# Binder edits against a Streptomyces TetR-like protein

A methionine on one of the target's helices lies at the middle of this site, with a pair of threonines to one side and a ring of charged residues farther out. The target is a TetR-like C-terminal domain-containing protein from Streptomyces, and the binder is an 80-residue minibinder. Every structure and binding outcome here is computed, and none is measured.

Target sequence: MELEDTGDLRHDLVDYLVVLADLLSTTTGRAMQRVIQSARENPEVALPVNRIFEQRLASLQQVVDHAVARGELPPVDGYFLAEMLTGPVHLYVSRGLHPFTRAEAERITDVVLAGPRHTAG

Starting binder: MSKKEKVKEAAEELAELVAQYLKKYGNDDDDGSDNFDDLVEKDRDPLEDFLSLFFGDDDDEDTPKLAKAVIEAIIDELKQ

This is the structural model for those sequences.
């Protein structure tokens, strides 16, 4: 599942989180998350999982770098940004106490993007 | 249909396929391991669709090992 680069980072991030939440609400999505979380303890999947994540982090950094070049945010670590964006989605979906909608994706994205923009000025 | 909507659809189709296999072999706790290998080899399209959409297009030769782990995890999720 790839982050699209439409030229509007906020829009692209919100869309990504909505899709992630929808996926995590499925049987397959929850199962995949467990495979990923246990990959360090399962040598048969550790290498392919790590390789895919390294390629995804490089691609994500390119999308972030393009947004920085457009002036949408200052230079940031794409890995840290991705973790801050997706972590809350996992908690929202796993607890199931509140529906996860586009509004929640927007709140998360706005909070996460506010940090870099505040510190850069 | 967008690429993002296709990921969710592929995920749902894969879970349904695994559920059908479990229904067919539902009381076969110890002897079912080869049947799940058949799922990986025989009915690859939903699994390949999900993996390709979720991780991206990848010619990784370790994909069968990942596929098996995903199938086993889906089975565990369905048995909750």
């Amino acid at each position: 599942m790839e982050l699209e680069d439409t030229g509007d980072l906020r829009h692209d991030l919100v869309d990504y989180l909505v899709v992630l939440a929808d996926l995590l609400s499925t049987t397959t999505g929850r199962a995949m998350q467990r495979v990923i979380q246990s990959a360090r303890e399962n040598p048969e999947v550790a290498l392919p999982v790590n390789r895919i994540f390294e390629q995804r982090l490089a691609s994500l950094q390119q999308v972030v770098d393009h947004a920085v070049a457009r002036g949408e945010l200052p230079p940031v670590d794409g890995y840290f940004l991705a973790e801050m964006l997706t972590g809350p989605v996992h908690l929202y979906v796993s607890r199931g106490l509140h529906p996860f909608t586009r509004a929640e994706a927007e709140r998360i994205t706005d909070v996460v993007l506010a940090g870099p923009r505040h510190t850069a000025g | 249909m967008s690429k993002k909507e296709k990921v969710k659809e592929a995920a749902e189709e894969l879970a349904e396929l695994v559920a059908q296999y479990l229904k067919k072999y539902g009381n076969d706790d110890d002897d079912g391991s080869d049947n799940f290998d058949d799922l990986v080899e025989k009915d690859r399209d939903p699994l390949e669709d999900f993996l390709s959409l979720f991780f991206g297009d990848d010619d990784d030769e370790d994909t069968p090992k990942l596929a098996k782990a995903v199938i086993e995890a889906i089975i565990d999720e369905l048995k909750q």

The binder's Phe50, Phe54 and Phe55, in and just after helix 3, gather around that methionine, target Met32. Binder helix 1 runs past target Val19, Leu23 and Thr26 to Thr28, while helix 4 stretches from target Pro48 to Arg30 and Arg34. Each variant is built on the best design so far, called the reference, and compared with it. Edits always refer to the binder.

## The phenylalanines and their surroundings

From what the model says, K8D, E12H, F54W and F55M together likely diminish binding sharply. In the reference, Phe54 and Phe55 cover target Met32 and Ile36, Lys8 lies against target Asp22 and Thr26, and Glu12 grazes Thr26. The variant cannot be placed reliably. An aspartate facing Asp22 or a reshaped aromatic cluster could each be responsible.

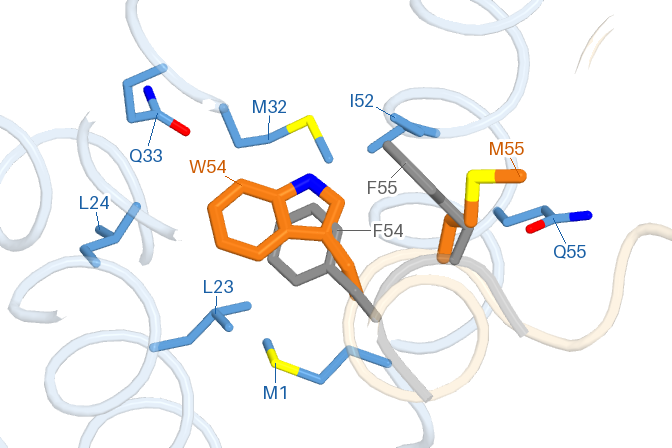
F54W and F55M near target Leu23, Met32 and Ile52, with old side chains gray, new ones orange and target residues blue. Throughout, dashed lines are the polar contacts of just the one model drawn; some don't hold up in repeat predictions, and the text doesn't count them.

The combination of K4Y, A11M, F55E and I74L severely compromises predicted affinity. Tyr4 gains a hydrogen bond to target Asp22, Met11 reaches target Leu23, and Leu74 adds target Thr27. However, Glu55 gives up the phenylalanine's contacts with target Met32, Ile36 and Ile52. The binder shifts, and its backbone hydrogen bonds to target Met1 disappear. Losing nonpolar cover may outweigh the gains.

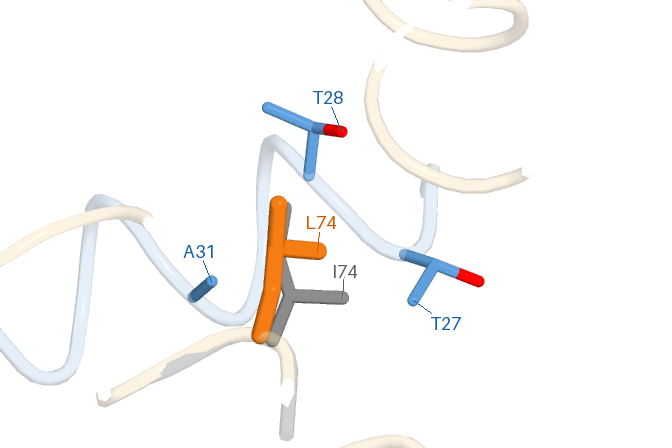
I74L beside target Thr27, Thr28 and Ala31.

When A11Q and F55M are introduced, modelled binding is greatly weakened, and the binder's position becomes uncertain. Ala11 sits against target Thr28 with a backbone hydrogen bond between them, a close approach that may leave little room for glutamine. Methionine keeps position 55 nonpolar but lacks the ring's flat surface. Either edit could matter.

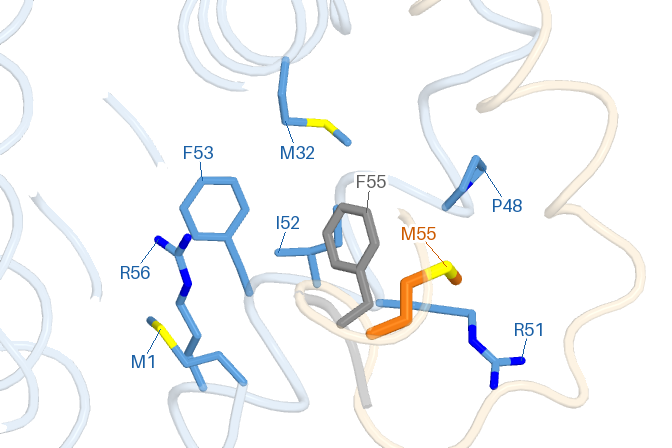
F55M among target Met32, Ile52 and Arg56.

The model suggests that L14R, L51Y, G56R and D76K likely reduce binding by a wide margin. The original residues only brush the target: Leu14 at Thr28, Leu51 at Met32, Gly56 at Met1 and Arg56, and Asp76 at Arg34. No dependable complex emerges. The added positive charge may be unwelcome near target arginines, or replacing the leucines may disturb the binder's fold.

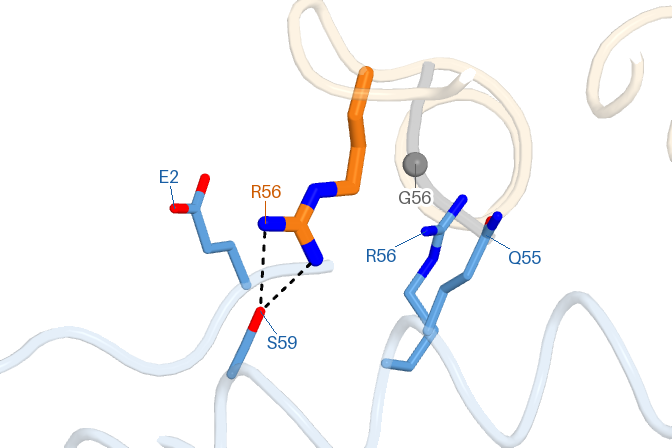
G56R near target Glu2, Gln55 and Arg56.

Pairing A11Q with D62S cuts predicted affinity heavily. Asp62, on helix 4, rests against target Pro48 in the reference, while the variant has no well-defined placement. This second loss with glutamine at position 11 adds to the suspicion of crowding at target Thr28.

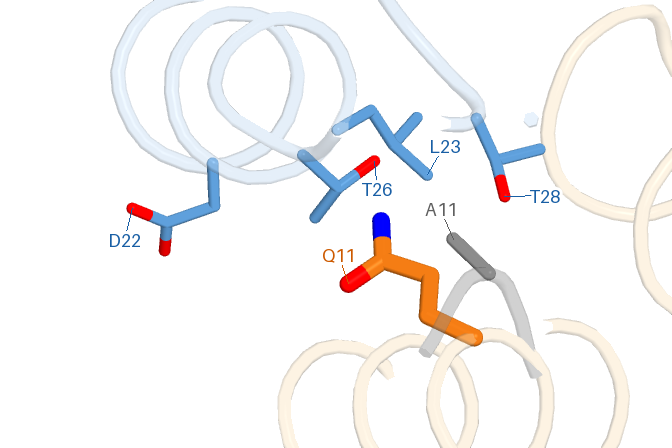
A11Q beside target Leu23, Thr26 and Thr28.

With L51F and F55R in the reference, computed binding is much weaker, and no clear binding mode remains. Arginine puts a charge where Phe55 meets nonpolar target residues, and phenylalanine adds bulk at the edge of target Met32. Every replacement of Phe55 so far accompanies a large loss, though always alongside other edits.

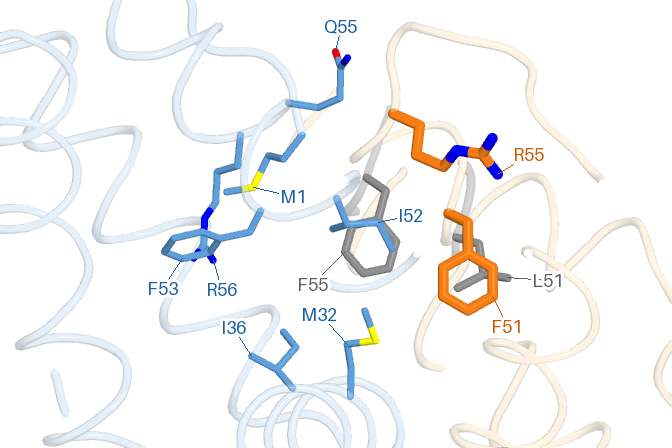
F55R and L51F near target Met32, Ile36, Ile52 and Arg56.

## The rim of the site

According to the model, K4Y, F54L, A73V and E77L likely diminish binding. Tyr4 reaches target Met1, Glu4 and Tyr16, hydrogen bonding to the Glu4 backbone, and Val73 stays against target Ala31. Leu54, though, loses the ring's contacts with target Leu23, Met32 and Ile36. Leu77 still touches target Arg30 and Arg34 but cannot form the glutamate's salt bridges. These losses plausibly cost more than the tyrosine supplies.

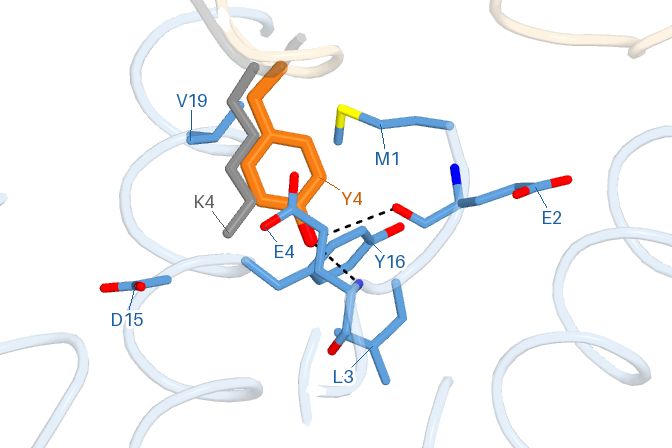
K4Y near target Met1, Glu4, Tyr16 and Val19.

The D58K and D62S edits boost predicted affinity, and this variant becomes the reference. Loop residue Asp58 only skims target Ile52, whereas Lys58 lies against target Gln55. Ser62 lets go of target Pro48, which binder Leu66 picks up, and Ala11 gains target Thr26. Removing negative charge from an acidic binder may help against a target that is also acidic overall, though neither edit is tested alone. The result also points to A11Q as the likelier problem in the earlier pairing with D62S.

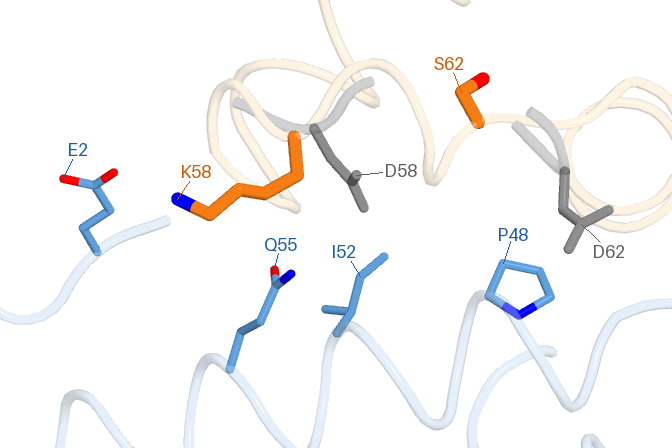
D58K and D62S with target Pro48, Ile52 and Gln55.

## The threonines and the flanking helices

When K4R and A11Q enter this new reference, modelled binding is greatly weakened, with no trustworthy placement. Lys4 touches target Val19 and lies near the like charge of target Arg102, and arginine keeps that charge. Ala11 now nestles against both Thr26 and Thr28 of the target, so glutamine may again be too large.

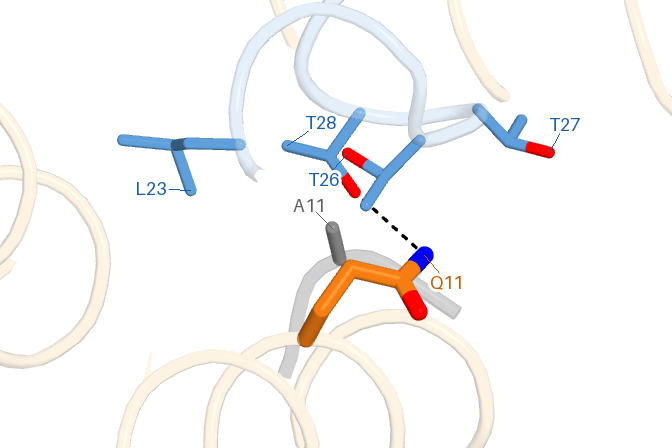
A11Q beside target Thr26, Thr27 and Thr28.

By the model's account, A11V and A15S likely lower binding steeply. The alanines lie a helical turn apart, with Ala15 against target Thr27. Even these modest changes leave the complex unresolved. Valine branches close to the backbone, serine adds polarity, and both favor a helix less than alanine does, any of which could upset a close fit.

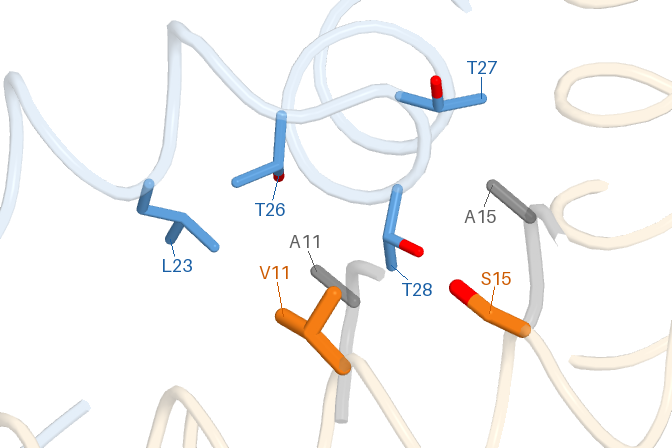
A11V and A15S along target Thr26, Thr27 and Thr28.

Together, L53M, E61D, L78K and Q80R badly compromise predicted affinity. In the reference, Leu53 pairs its backbone with that of target Met1, Glu61 touches target Arg51 and Ile52, Leu78 covers target Thr27, and Gln80 grazes target Arg34. The variant's position is indeterminate. Possible causes include the shorter reach of Asp61 and new positive charge near the target's arginines.

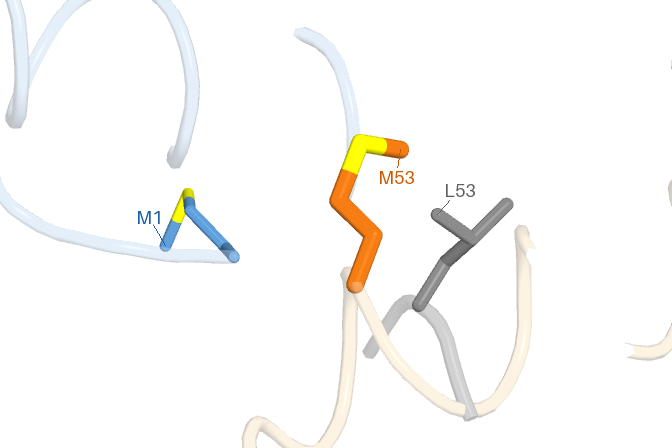
L53M beside target Met1.

Introducing A11R, A15P, F54M and F55E leaves computed binding far weaker, and the model settles on no arrangement. The edits remove two rings from target Met32 and put a long, charged side chain at the threonines. Proline, which cannot donate a backbone hydrogen bond, may also kink helix 1.

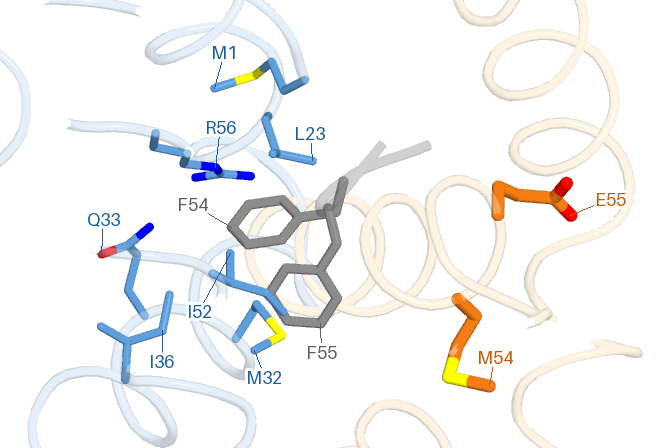
F54M and F55E, with the variant laid onto the reference pose, near target Leu23, Met32, Ile36 and Ile52.

From what the model says, D76E and L78E likely diminish binding greatly. No credible complex is found. Asp76 is marginal to the interface, near target Arg34, and its edit conserves charge. Leu78 is the stronger suspect, since it covers target Thr27 and both charged replacements now accompany large losses.

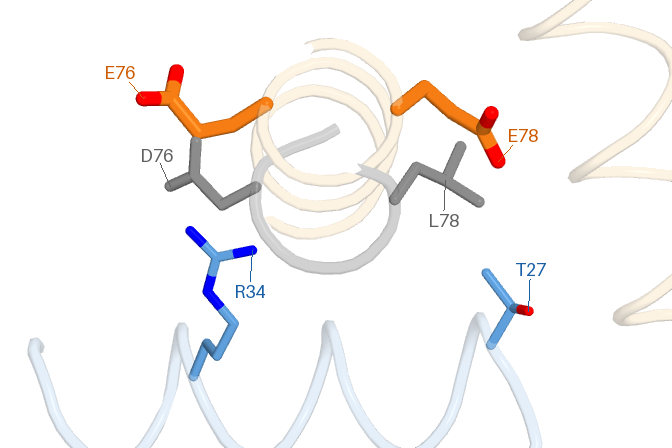
L78E and D76E near target Thr27 and Arg34.

## Charges and packing around the edge

The K8I and K65E pair sharply reduces predicted affinity and leaves the binder without a defined position. Lys8 lies against target Thr26, where branched isoleucine may fit poorly. Lys65 forms a salt bridge with target Glu44 in the reference, so reversing its charge would be expected to turn attraction into repulsion.

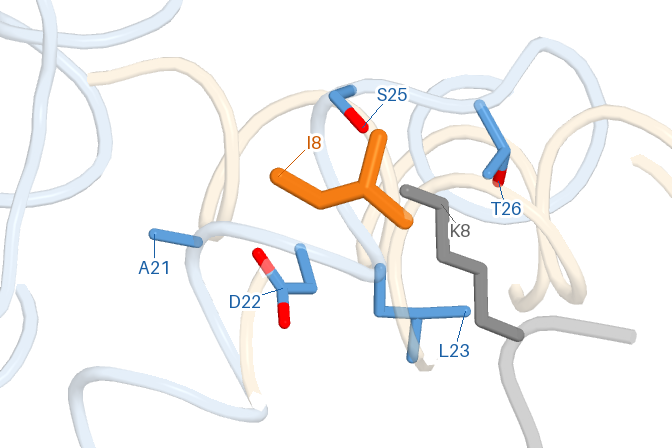
K8I, with the variant laid onto the reference pose, near target Asp22 and Thr26.

When K8D, Q20D, L66I and I71V are introduced, modelled binding falls a long way, and placement is again unreliable. Asp8 brings an acid near target Asp22, and Ile66 reshapes a side chain that spans target Val45 and Pro48. Gln20 and Ile71 have no consistent target contact, so any effect there is probably indirect.

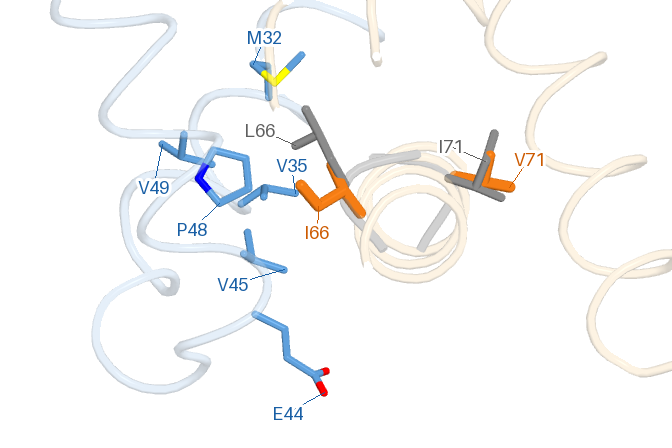
L66I and I71V with target Met32, Val45 and Pro48.

The model indicates that A15Y and K65Y likely weaken binding substantially. It offers no secure arrangement for the variant. Tyrosine is far larger than the alanine facing target Thr27, and at position 65 it cannot keep the salt bridge to target Glu44.

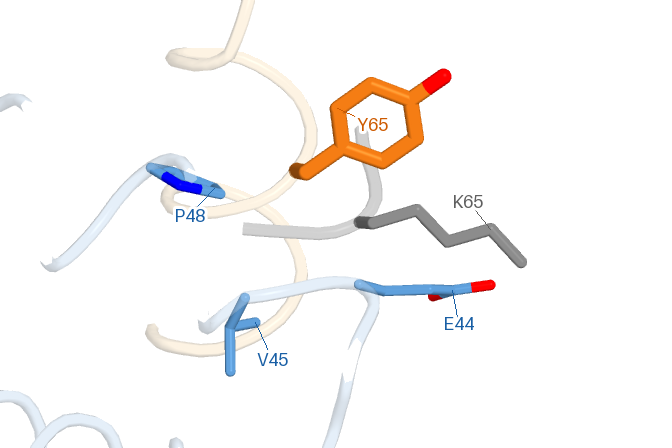
K65Y near target Glu44, Val45 and Pro48.

Combining A11Q with F50Y severely compromises predicted affinity, and the binding mode is unclear. Phe50 rests on target Thr28 and Met32, where an added hydroxyl might be buried without a partner. Because every variant with A11Q fares this poorly, the result says little about tyrosine itself.

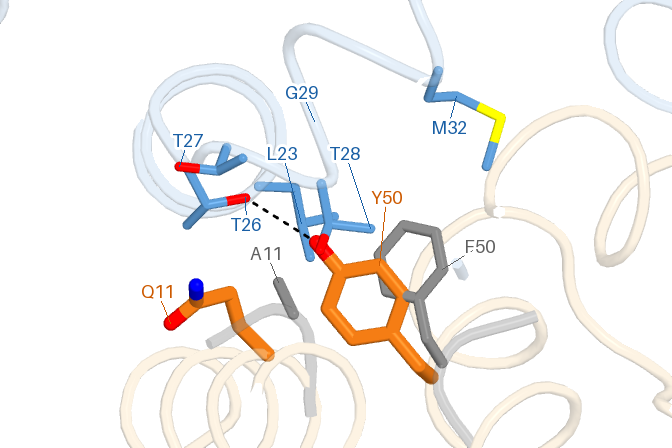
F50Y and A11Q around target Leu23, Thr28 and Met32.

With K4R, E16N, G32D and G56K introduced, computed binding is improved, and the variant becomes the reference. Arg4 lies against target Val18 and forms a salt bridge with target Asp22, and the like-charge approach to Arg102 is no longer seen. Nearby, binder Lys3 engages target Glu2 and Glu4, and Val7 gains target Val19, although Ala11 loses its packing against Thr28. Binder Asn16 and Asp32 make no lasting contact, and Lys56 only skirts target Glu2 and Gln55. The new salt bridge is a plausible contributor, but it is not isolated. The earlier loss with K4R now looks more attributable to A11Q.

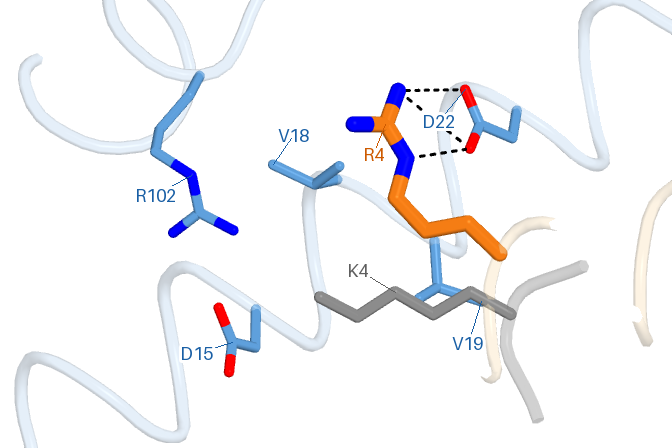
K4R among target Val18, Val19, Asp22 and Arg102.

## The resulting complex

This last reference is the best design overall, carrying K4R, E16N, G32D, G56K, D58K and D62S. It is predicted to bind far better than the starting binder, with a confidently modelled interface.

Final binder: MSKREKVKEAAEELANLVAQYLKKYGNDDDDDSDNFDDLVEKDRDPLEDFLSLFFKDKDDESTPKLAKAVIEAIIDELKQ

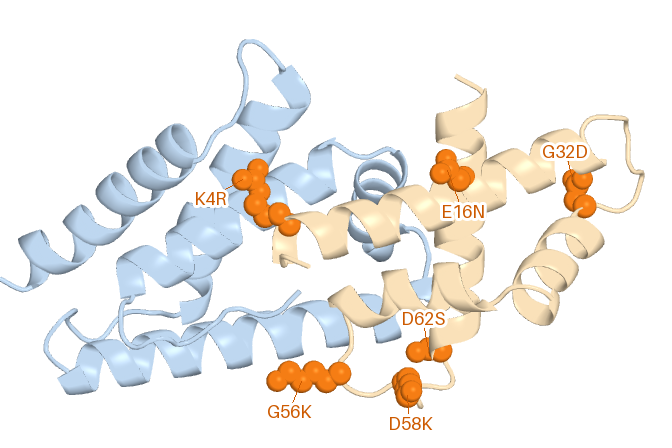
The whole final complex, with the target pale blue, the binder pale orange and side chains that differ from the start as orange spheres.

## What the target wants

The predictions favor a nonpolar center, with phenylalanines at binder positions 50, 54 and 55 covering target Leu23, Met32 and Ile52 between them. Along helix 4, Leu66, Ala69, Ala73, Ile74 and Leu78 extend that surface from target Pro48 to Thr27. Against target Thr26 to Thr28, they favor alanine at binder positions 11 and 15.

At the rim, they favor complementary charge: binder Lys3 with target Glu4, Arg4 with Asp22, Asp60 with Arg51, and Glu77 with Arg30 and Arg34. Lysine is also worth keeping at position 8, beside target Asp22, and at 65, beside target Glu44. Both predicted gains come from edits at the periphery, including Lys58 and Ser62, that leave the central residues in place.

Because edits always come in groups, the cautions are inferences. The predictions argue against enlarging Ala11 or Ala15, replacing Phe54 or Phe55, putting a charge at position 78, placing acids opposite target Asp22 or Glu44, and giving up the salt bridges of Glu77.